Designing a minibinder for a bacterial HTH hxlR-type domain-containing protein

Target sequence: MVSCPTKCPCMEYCPLGSALKIIGGKWKLPILCALHQDGTTRYNTLKRKIAGITNTMLVSSLKELEEDGLIVRRQYMEMPVRVEYTLTDVCDDLMPILKQLAQWGVKVHTKES

Starting binder sequence: SRIRRLISEAAQAVKDGDEARAYRNLYQAFYYIATGLQPPGEPDEDIDELYEEAMNVYRLYKEKFLNQ

Folding the sequences together gives this model.
Amino acid sequence: MVSCPTKCPCMEYCPLGSALKIIGGKWKLPILCALHQDGTTRYNTLKRKIAGITNTMLVSSLKELEEDGLIVRRQYMEMPVRVEYTLTDVCDDLMPILKQLAQWGVKVHTKES
Amino acid sequence: SRIRRLISEAAQAVKDGDEARAYRNLYQAFYYIATGLQPPGEPDEDIDELYEEAMNVYRLYKEKFLNQ
Repeated sequence: MVSCPTKCPCMEYCPLGSALKIIGGKWKLPILCALHQDGTTRYNTLKRKIAGITNTMLVSSLKELEEDGLIVRRQYMEMPVRVEYTLTDVCDDLMPILKQLAQWGVKVHTKES
Repeated sequence: SRIRRLISEAAQAVKDGDEARAYRNLYQAFYYIATGLQPPGEPDEDIDELYEEAMNVYRLYKEKFLNQ
């Protein structure tokens, strides 16, 4: 397949659509933002910081983020057990994009007020 | 819940003087608390509360088996 044109939509492959599948859903962006703000973070802290998230939703979201290479999970072999999550360097280019998207969202919301 | 059963089993193992069983159950309870990786169908419990309950048993474990 030839490369898709730069303008949207792309009928055979949409890089933007693929990116949104990786970071989409209700919980992944809040998780990424929390890890960006606080750095390496424990599971219990993430659960506390993200209002309304259940254990099931947090576990599944973390698993997907890990599978997609956006976070790493580290377990320390100690008692009590400590497990921490950290953004990978893949997120170095992503977080500035998300910040600009958030700024655009604020501009749109502010004009409507 | 699975976590509460693990904590209860650890407490009983401490009372029984069974250090290995107490350690295994405490470790597994803390693992589930720290990761959320419980089997499907477990309730969405207050993990801070469960952590405190597990810590209470762990303190008894340390006192009995580690003289701490």

All structures and binding effects here are computed estimates that would need confirming by experiment.

Step 1. Is predicted binding lower or higher after D44E + I47F? Higher. In the binder's loop, Glu44 keeps the aspartate's salt bridge to target Lys47, its hydrogen bonds to Asn55 and its contact with Thr54, and now also packs against Asn55. On helix 3, Phe47 lies against target Tyr43 and Asn55, whereas isoleucine met Asn44 and Lys47. Either longer side chain may improve the fit, and both enter the working design.

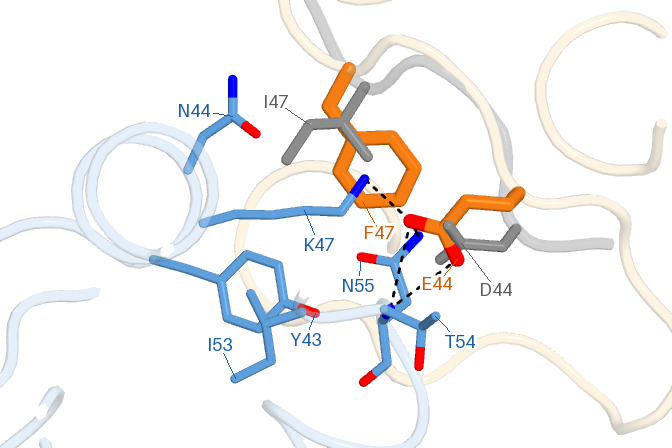
D44E + I47F, with old side chains gray, new ones orange, and target residues including Tyr43, Lys47 and Asn55 blue. Dashes in these pictures mark polar contacts in a single prediction; the text follows the consensus of the predictions, so the two can differ.

Step 2. Say we engineer F30I + L37I into the binder: gain, loss or no real change in predicted binding? A large loss. Phe30 on helix 2 covers target Met79, Pro80 and Val81, but isoleucine misses Met79. Neighboring contacts weaken too, including binder Tyr27's hydrogen bond to target Gln75. Loop position 37 only grazes the target either way, so the missing ring is the likelier cause.

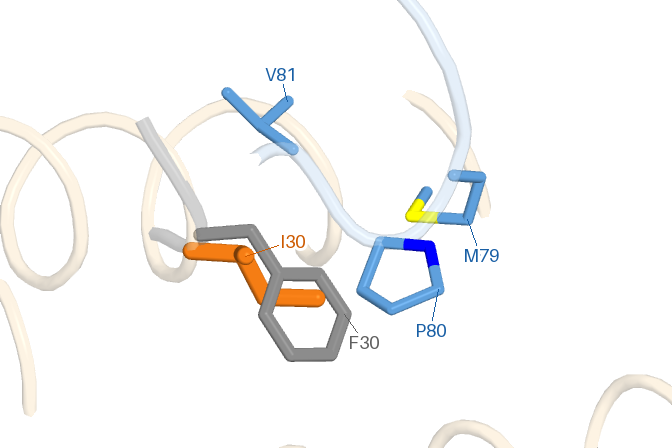
F30I beside target Met79, Pro80 and Val81.

Step 3. How does Y27K + F47L affect predicted affinity? Not discernibly, so neither swap is kept. Lys27 on helix 2 gives up the hydrogen bond to target Gln75, but still lies along Met79 and Val81 and adds Met77, presumably using its hydrocarbon stem. Leu47 meets target Tyr43 and Asn55 as phenylalanine did. Neither position seems to demand a ring.

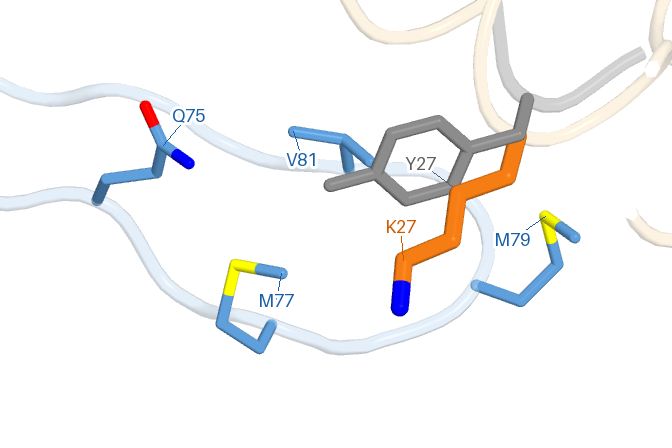
Y27K near target Gln75, Met77, Met79 and Val81.

Step 4. True or false: compared with the working design, Y23I + L37T changes predicted binding very little? False; it deteriorates. Tyr23 on helix 2 rests on target Met79, which isoleucine hardly reaches. Thr37, like leucine, only brushes target Val59. Thinner cover over Met79 may contribute, though the two swaps cannot be separated.

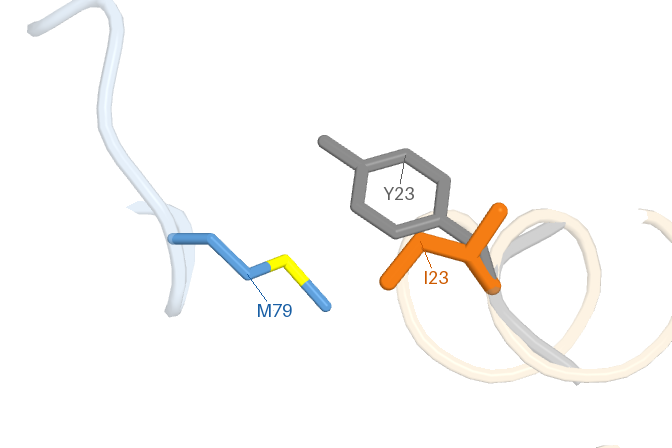
Y23I next to target Met79.

Step 5. True or false: with T35N + D48E, the binder is predicted to hold the target less well than the working design does? False; it is predicted to bind better. On helix 2, Asn35 trades threonine's packing on target Val83 for a hydrogen bond to Arg73. On helix 3, Glu48 keeps the salt bridge to target Arg48 and packs on Asn44, to which aspartate hydrogen-bonded. Binder Gln38 and the backbone of Glu45 also gain hydrogen bonds to target Asn55. This wider polar network may explain the gain, and both swaps are carried forward.

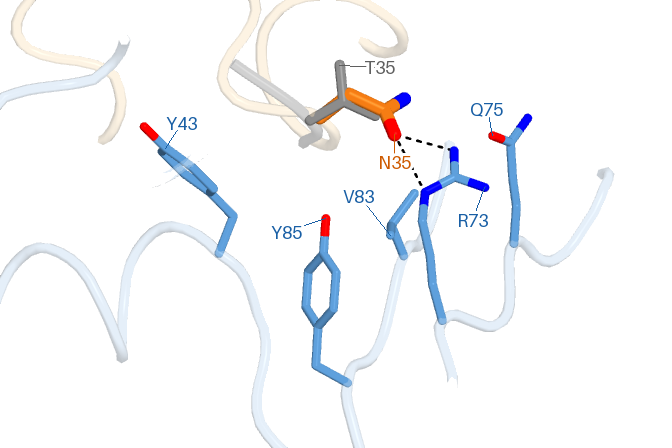
T35N among target residues including Arg73, Gln75 and Val83.

Step 6. In short, what is the expected effect of F30Y + E44K? Binding is expected to diminish greatly, and no reliable bound arrangement emerges. Lys44 puts a positive charge where glutamate paired with target Lys47, while Tyr30 adds a hydroxyl to a ring that sat on nonpolar Met79, Pro80 and Val81. Either could be disruptive.

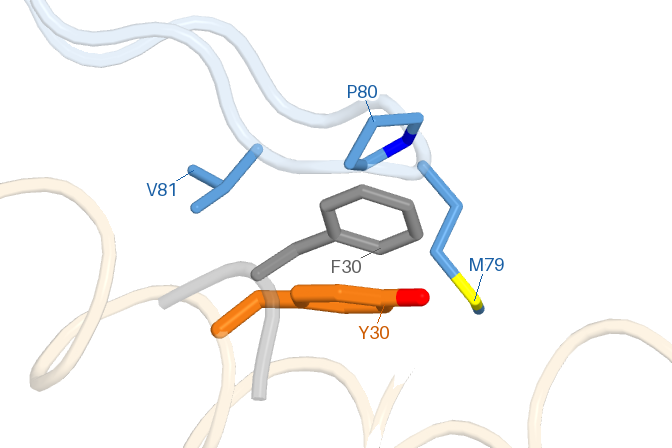
F30Y with target Met79, Pro80 and Val81.

Step 7. Does predicted binding rise or fall after Y27W + F30I? It falls. Trp27 keeps target Met79 and Val81 and adds Met77, but Ile30 again loses Met79. Binder Tyr31, Ala34 and Phe47 also lose packing on target Gln75, Val83 and Tyr43, respectively. A bigger ring at 27 apparently cannot replace the one at 30.

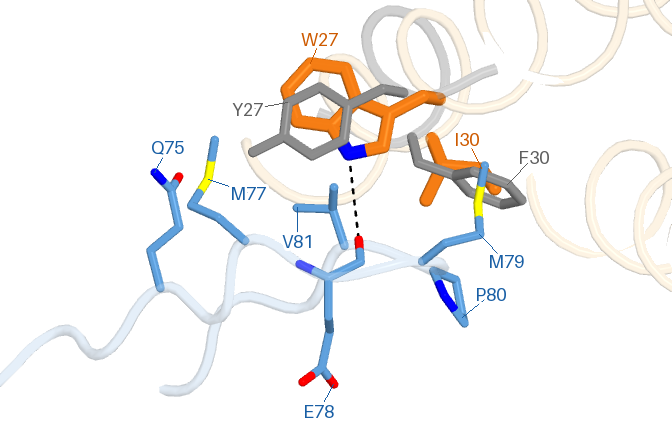
Y27W + F30I along target Met77, Met79, Pro80 and Val81.

Step 8. Suppose we introduce Y23Q + Y58L: does the model show a gain, a loss or no real change? No real change, and the working design stands. Gln23 only skims target Met79. On helix 3, Leu58 still packs on Met79 but loses tyrosine's hydrogen bond to its backbone and the contact with Pro80. Both tyrosines look dispensable, so reduced Met79 contact is an incomplete explanation for step 4.

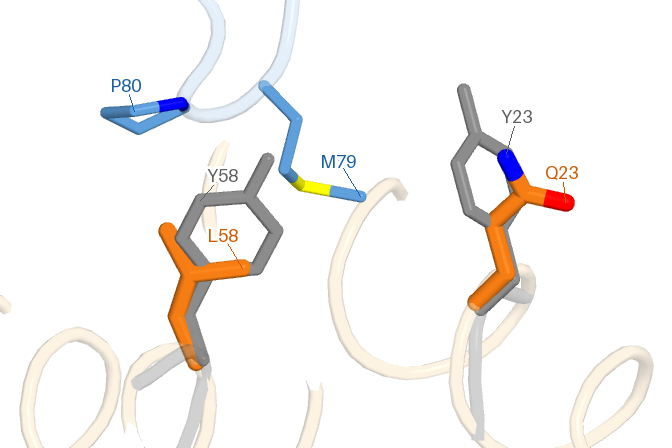
Y23Q + Y58L around target Met79 and Pro80.

Step 9. What does L26Q + E44Y do to predicted affinity? It decreases sharply, leaving no trustworthy model of the complex. Leu26 on helix 2 offered target Met79 a nonpolar surface, and glutamine is polar. Tyr44 is bulky and lacks the charge that paired with target Lys47. Both sites plausibly suffer.

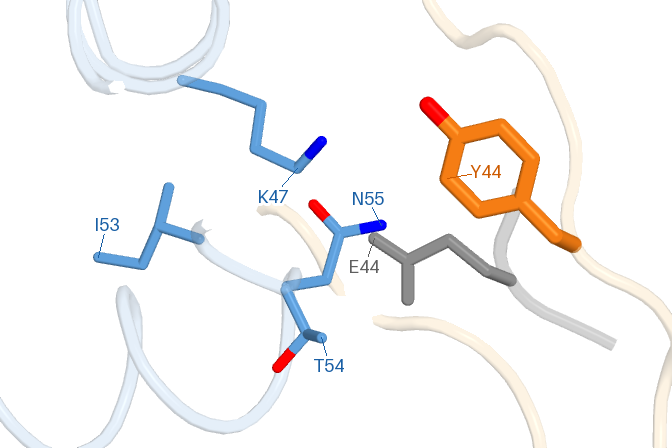
E44Y beside target Lys47, Thr54 and Asn55.

Step 10. True or false: G36S + E48A leaves predicted binding about where it was? False; it deteriorates badly, and the binder cannot be placed with confidence. Loop residue Gly36 lightly contacts target Tyr43, Asn55 and Val59, and a side chain there may crowd them or strain the loop. Ala48 also cannot form glutamate's salt bridge to target Arg48.

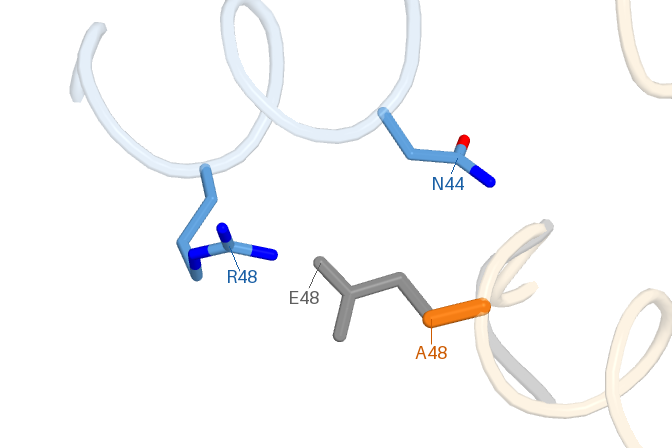
E48A laid onto the earlier design's pose, with target Asn44 and Arg48.

Step 11. True or false: with G36L + M55Y, predicted binding falls short of the working design's? True, by a long way, with no dependable docking. Leucine adds bulk where Gly36 sat near target Tyr43 and Val59. On helix 3, a rigid tyrosine replaces the flexible methionine that packed on target Pro80. Crowding at either place is possible.

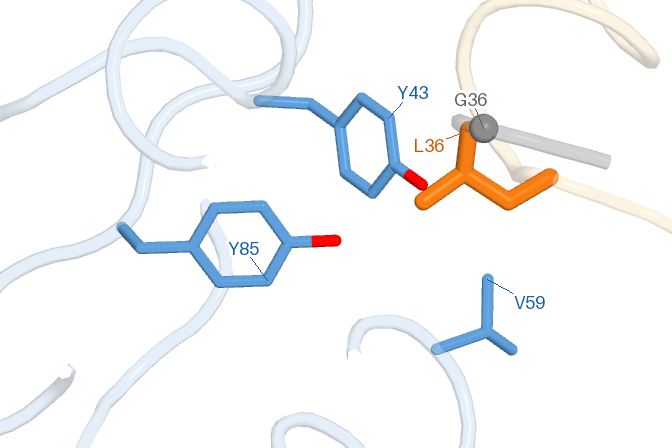
G36L near target Tyr43, Val59 and Tyr85.

Step 12. Briefly, what should we expect from G36F + Y58M? Much weaker predicted binding, again without a credible complex. Met58 cannot make tyrosine's hydrogen bond to the backbone of target Met79, but step 8 tolerated that loss. Suspicion therefore falls on Phe36, in keeping with the serine and leucine results, although Gly36 is never swapped alone.

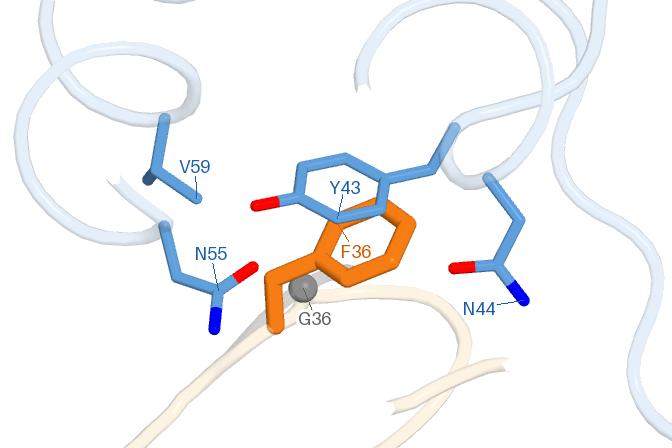
G36F laid onto the earlier design's pose, with target Tyr43, Asn44, Asn55 and Val59.

Step 13. Is computed binding lower or higher after I33E + E48R? Lower. Glu33 on helix 2 gains a hydrogen bond to target Asn44, which isoleucine merely grazed. However, the binder's new Arg48 sits close to the target's Arg48, replacing a salt bridge with like charges. That repulsion probably outweighs the new bond.

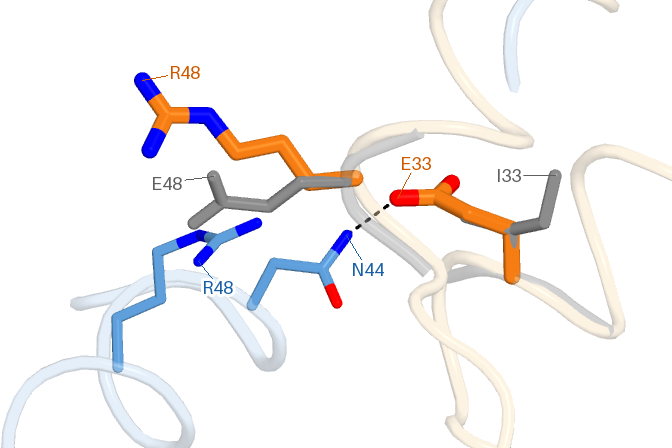
I33E + E48R near target Asn44 and Arg48.

Step 14. Say we build in E44V + F47L: predicted gain, loss or neither? A large loss. Short, nonpolar Val44 gives up the salt bridge to target Lys47 and the hydrogen bonds to Asn55, and binder Glu45 loses its backbone bond to Asn55 too. Leu47 keeps only target Tyr43. Since F47L was tolerated in step 3, the missing glutamate is the stronger suspect.

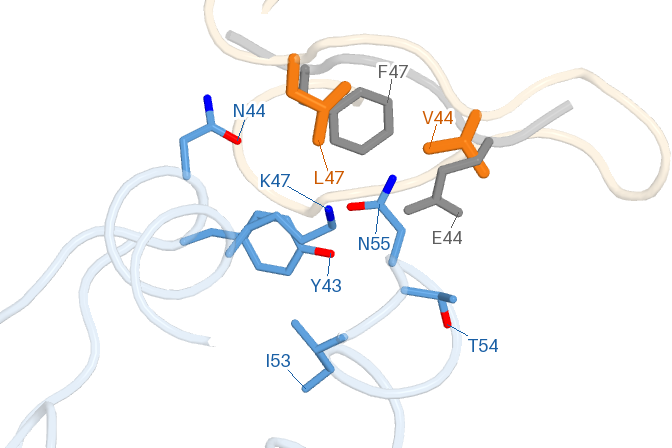
E44V + F47L facing target Tyr43, Asn44, Lys47 and Asn55.

Step 15. How does computed affinity respond to Y23K + F47D? It decreases. Lys23 makes little contact with target Met79. Asp47 gains a salt bridge to target Lys47 and a hydrogen bond to Asn55, but loses the Tyr43 packing and the backbone bond to Asn44. Binder Ala34, Glu45 and Glu48 shed contacts as well, so the new polar bonds may come at the expense of the surrounding fit.

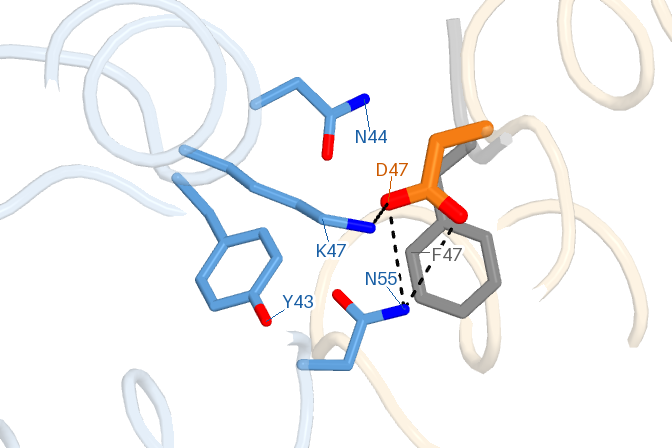
F47D with target Tyr43, Asn44, Lys47 and Asn55.

Step 16. True or false: Y27F + A34E makes little difference to predicted binding? False; it improves. On helix 2, Glu34 keeps alanine's packing on target Val81 and Val83, and adds Arg82 contact, a salt bridge to Arg42 and a hydrogen bond to the Val83 backbone. Phe27 holds target Met79 and Val81 and, along with binder Tyr31, picks up Met77. A few contacts go, including binder Tyr58's bond to the Met79 backbone. Glu34's new bonds are an attractive explanation, though Phe27 may share the credit. Both join the working design.

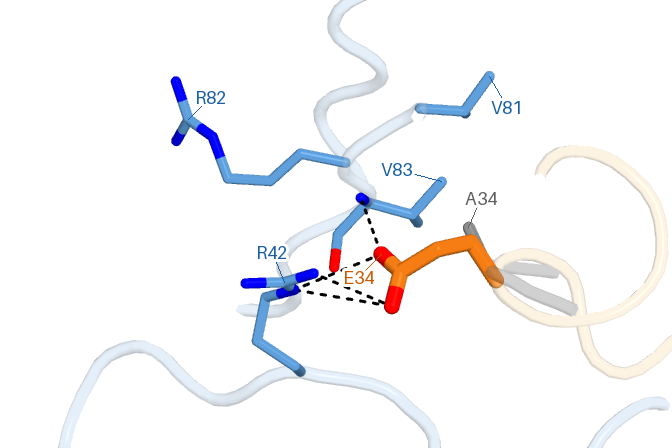
A34E beside target Arg42, Val81, Arg82 and Val83.

Step 17. True or false: with F30L + Y51F, the modelled binder holds on less well than the working design? True, and by a wide margin. Leu30 keeps only target Pro80, losing Met79 and Val81. Position 51 on helix 3 stays at the fringe, near target Arg42 and Asn44. As with isoleucine, a smaller side chain at 30 seems unable to span the patch.

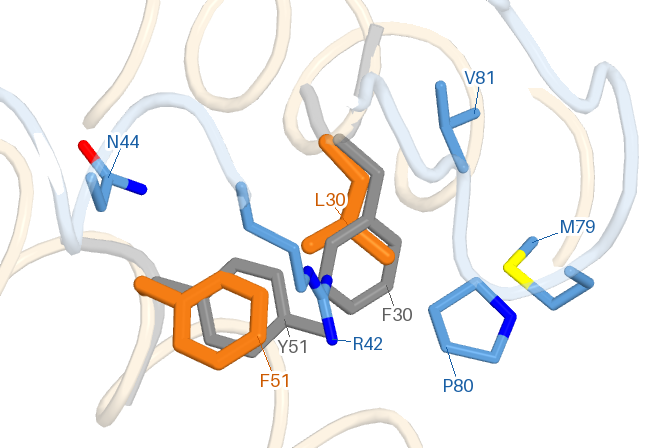
F30L + Y51F with target Arg42, Asn44, Met79, Pro80 and Val81.

Step 18. What is the expected effect of E34R + E44I? Binding is expected to diminish severely, and the model finds no convincing placement. Arg34 brings a positive charge to where glutamate paired with target Arg42. Ile44 can neither pair with target Lys47 nor hydrogen-bond to Asn55 through its side chain. The individual costs are unknown.

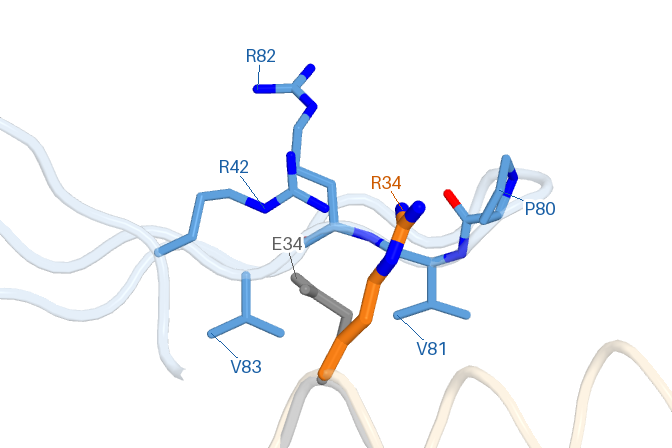
E34R laid onto the earlier design's pose, with target Arg42, Val81, Arg82 and Val83.

The best design comes from step 16 and carries Y27F + A34E + T35N + D44E + I47F + D48E. It is predicted to bind far better than the starting binder, with a confidently modelled interface.

Final binder sequence: SRIRRLISEAAQAVKDGDEARAYRNLFQAFYYIENGLQPPGEPEEDFEELYEEAMNVYRLYKEKFLNQ

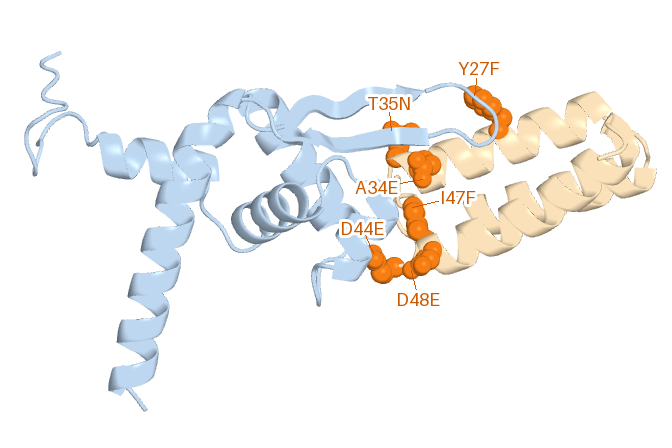
The whole final complex, with the target pale blue, the binder pale orange and side chains that differ from the start as orange spheres.

What does this target want? Swaps come in pairs, so preferences at single positions are inferred. The predictions favor nonpolar cover for the target's Met77, Met79, Pro80 and Val81, centered on binder Phe30 and supported by Leu26, Phe27 and Tyr31. Variants with isoleucine, leucine or tyrosine at 30 all fare worse. Positions 27 and 58 are more forgiving, and 23 gives mixed results.

The predictions also favor acidic side chains facing the target's positive charges: binder Glu34 for Arg42, Glu44 for Lys47 and Glu48 for Arg48. Hydrogen bonds complete the interface, from binder Asn35 to target Arg73 and Gln75, and from binder Gln38, Glu44 and the Glu45 backbone to target Asn55. Position 47 appears to suit a nonpolar residue such as phenylalanine or leucine beside target Asn55. The models argue against removing or reversing the charge at 34, 44 or 48, placing aspartate at 47, or giving Gly36 a side chain.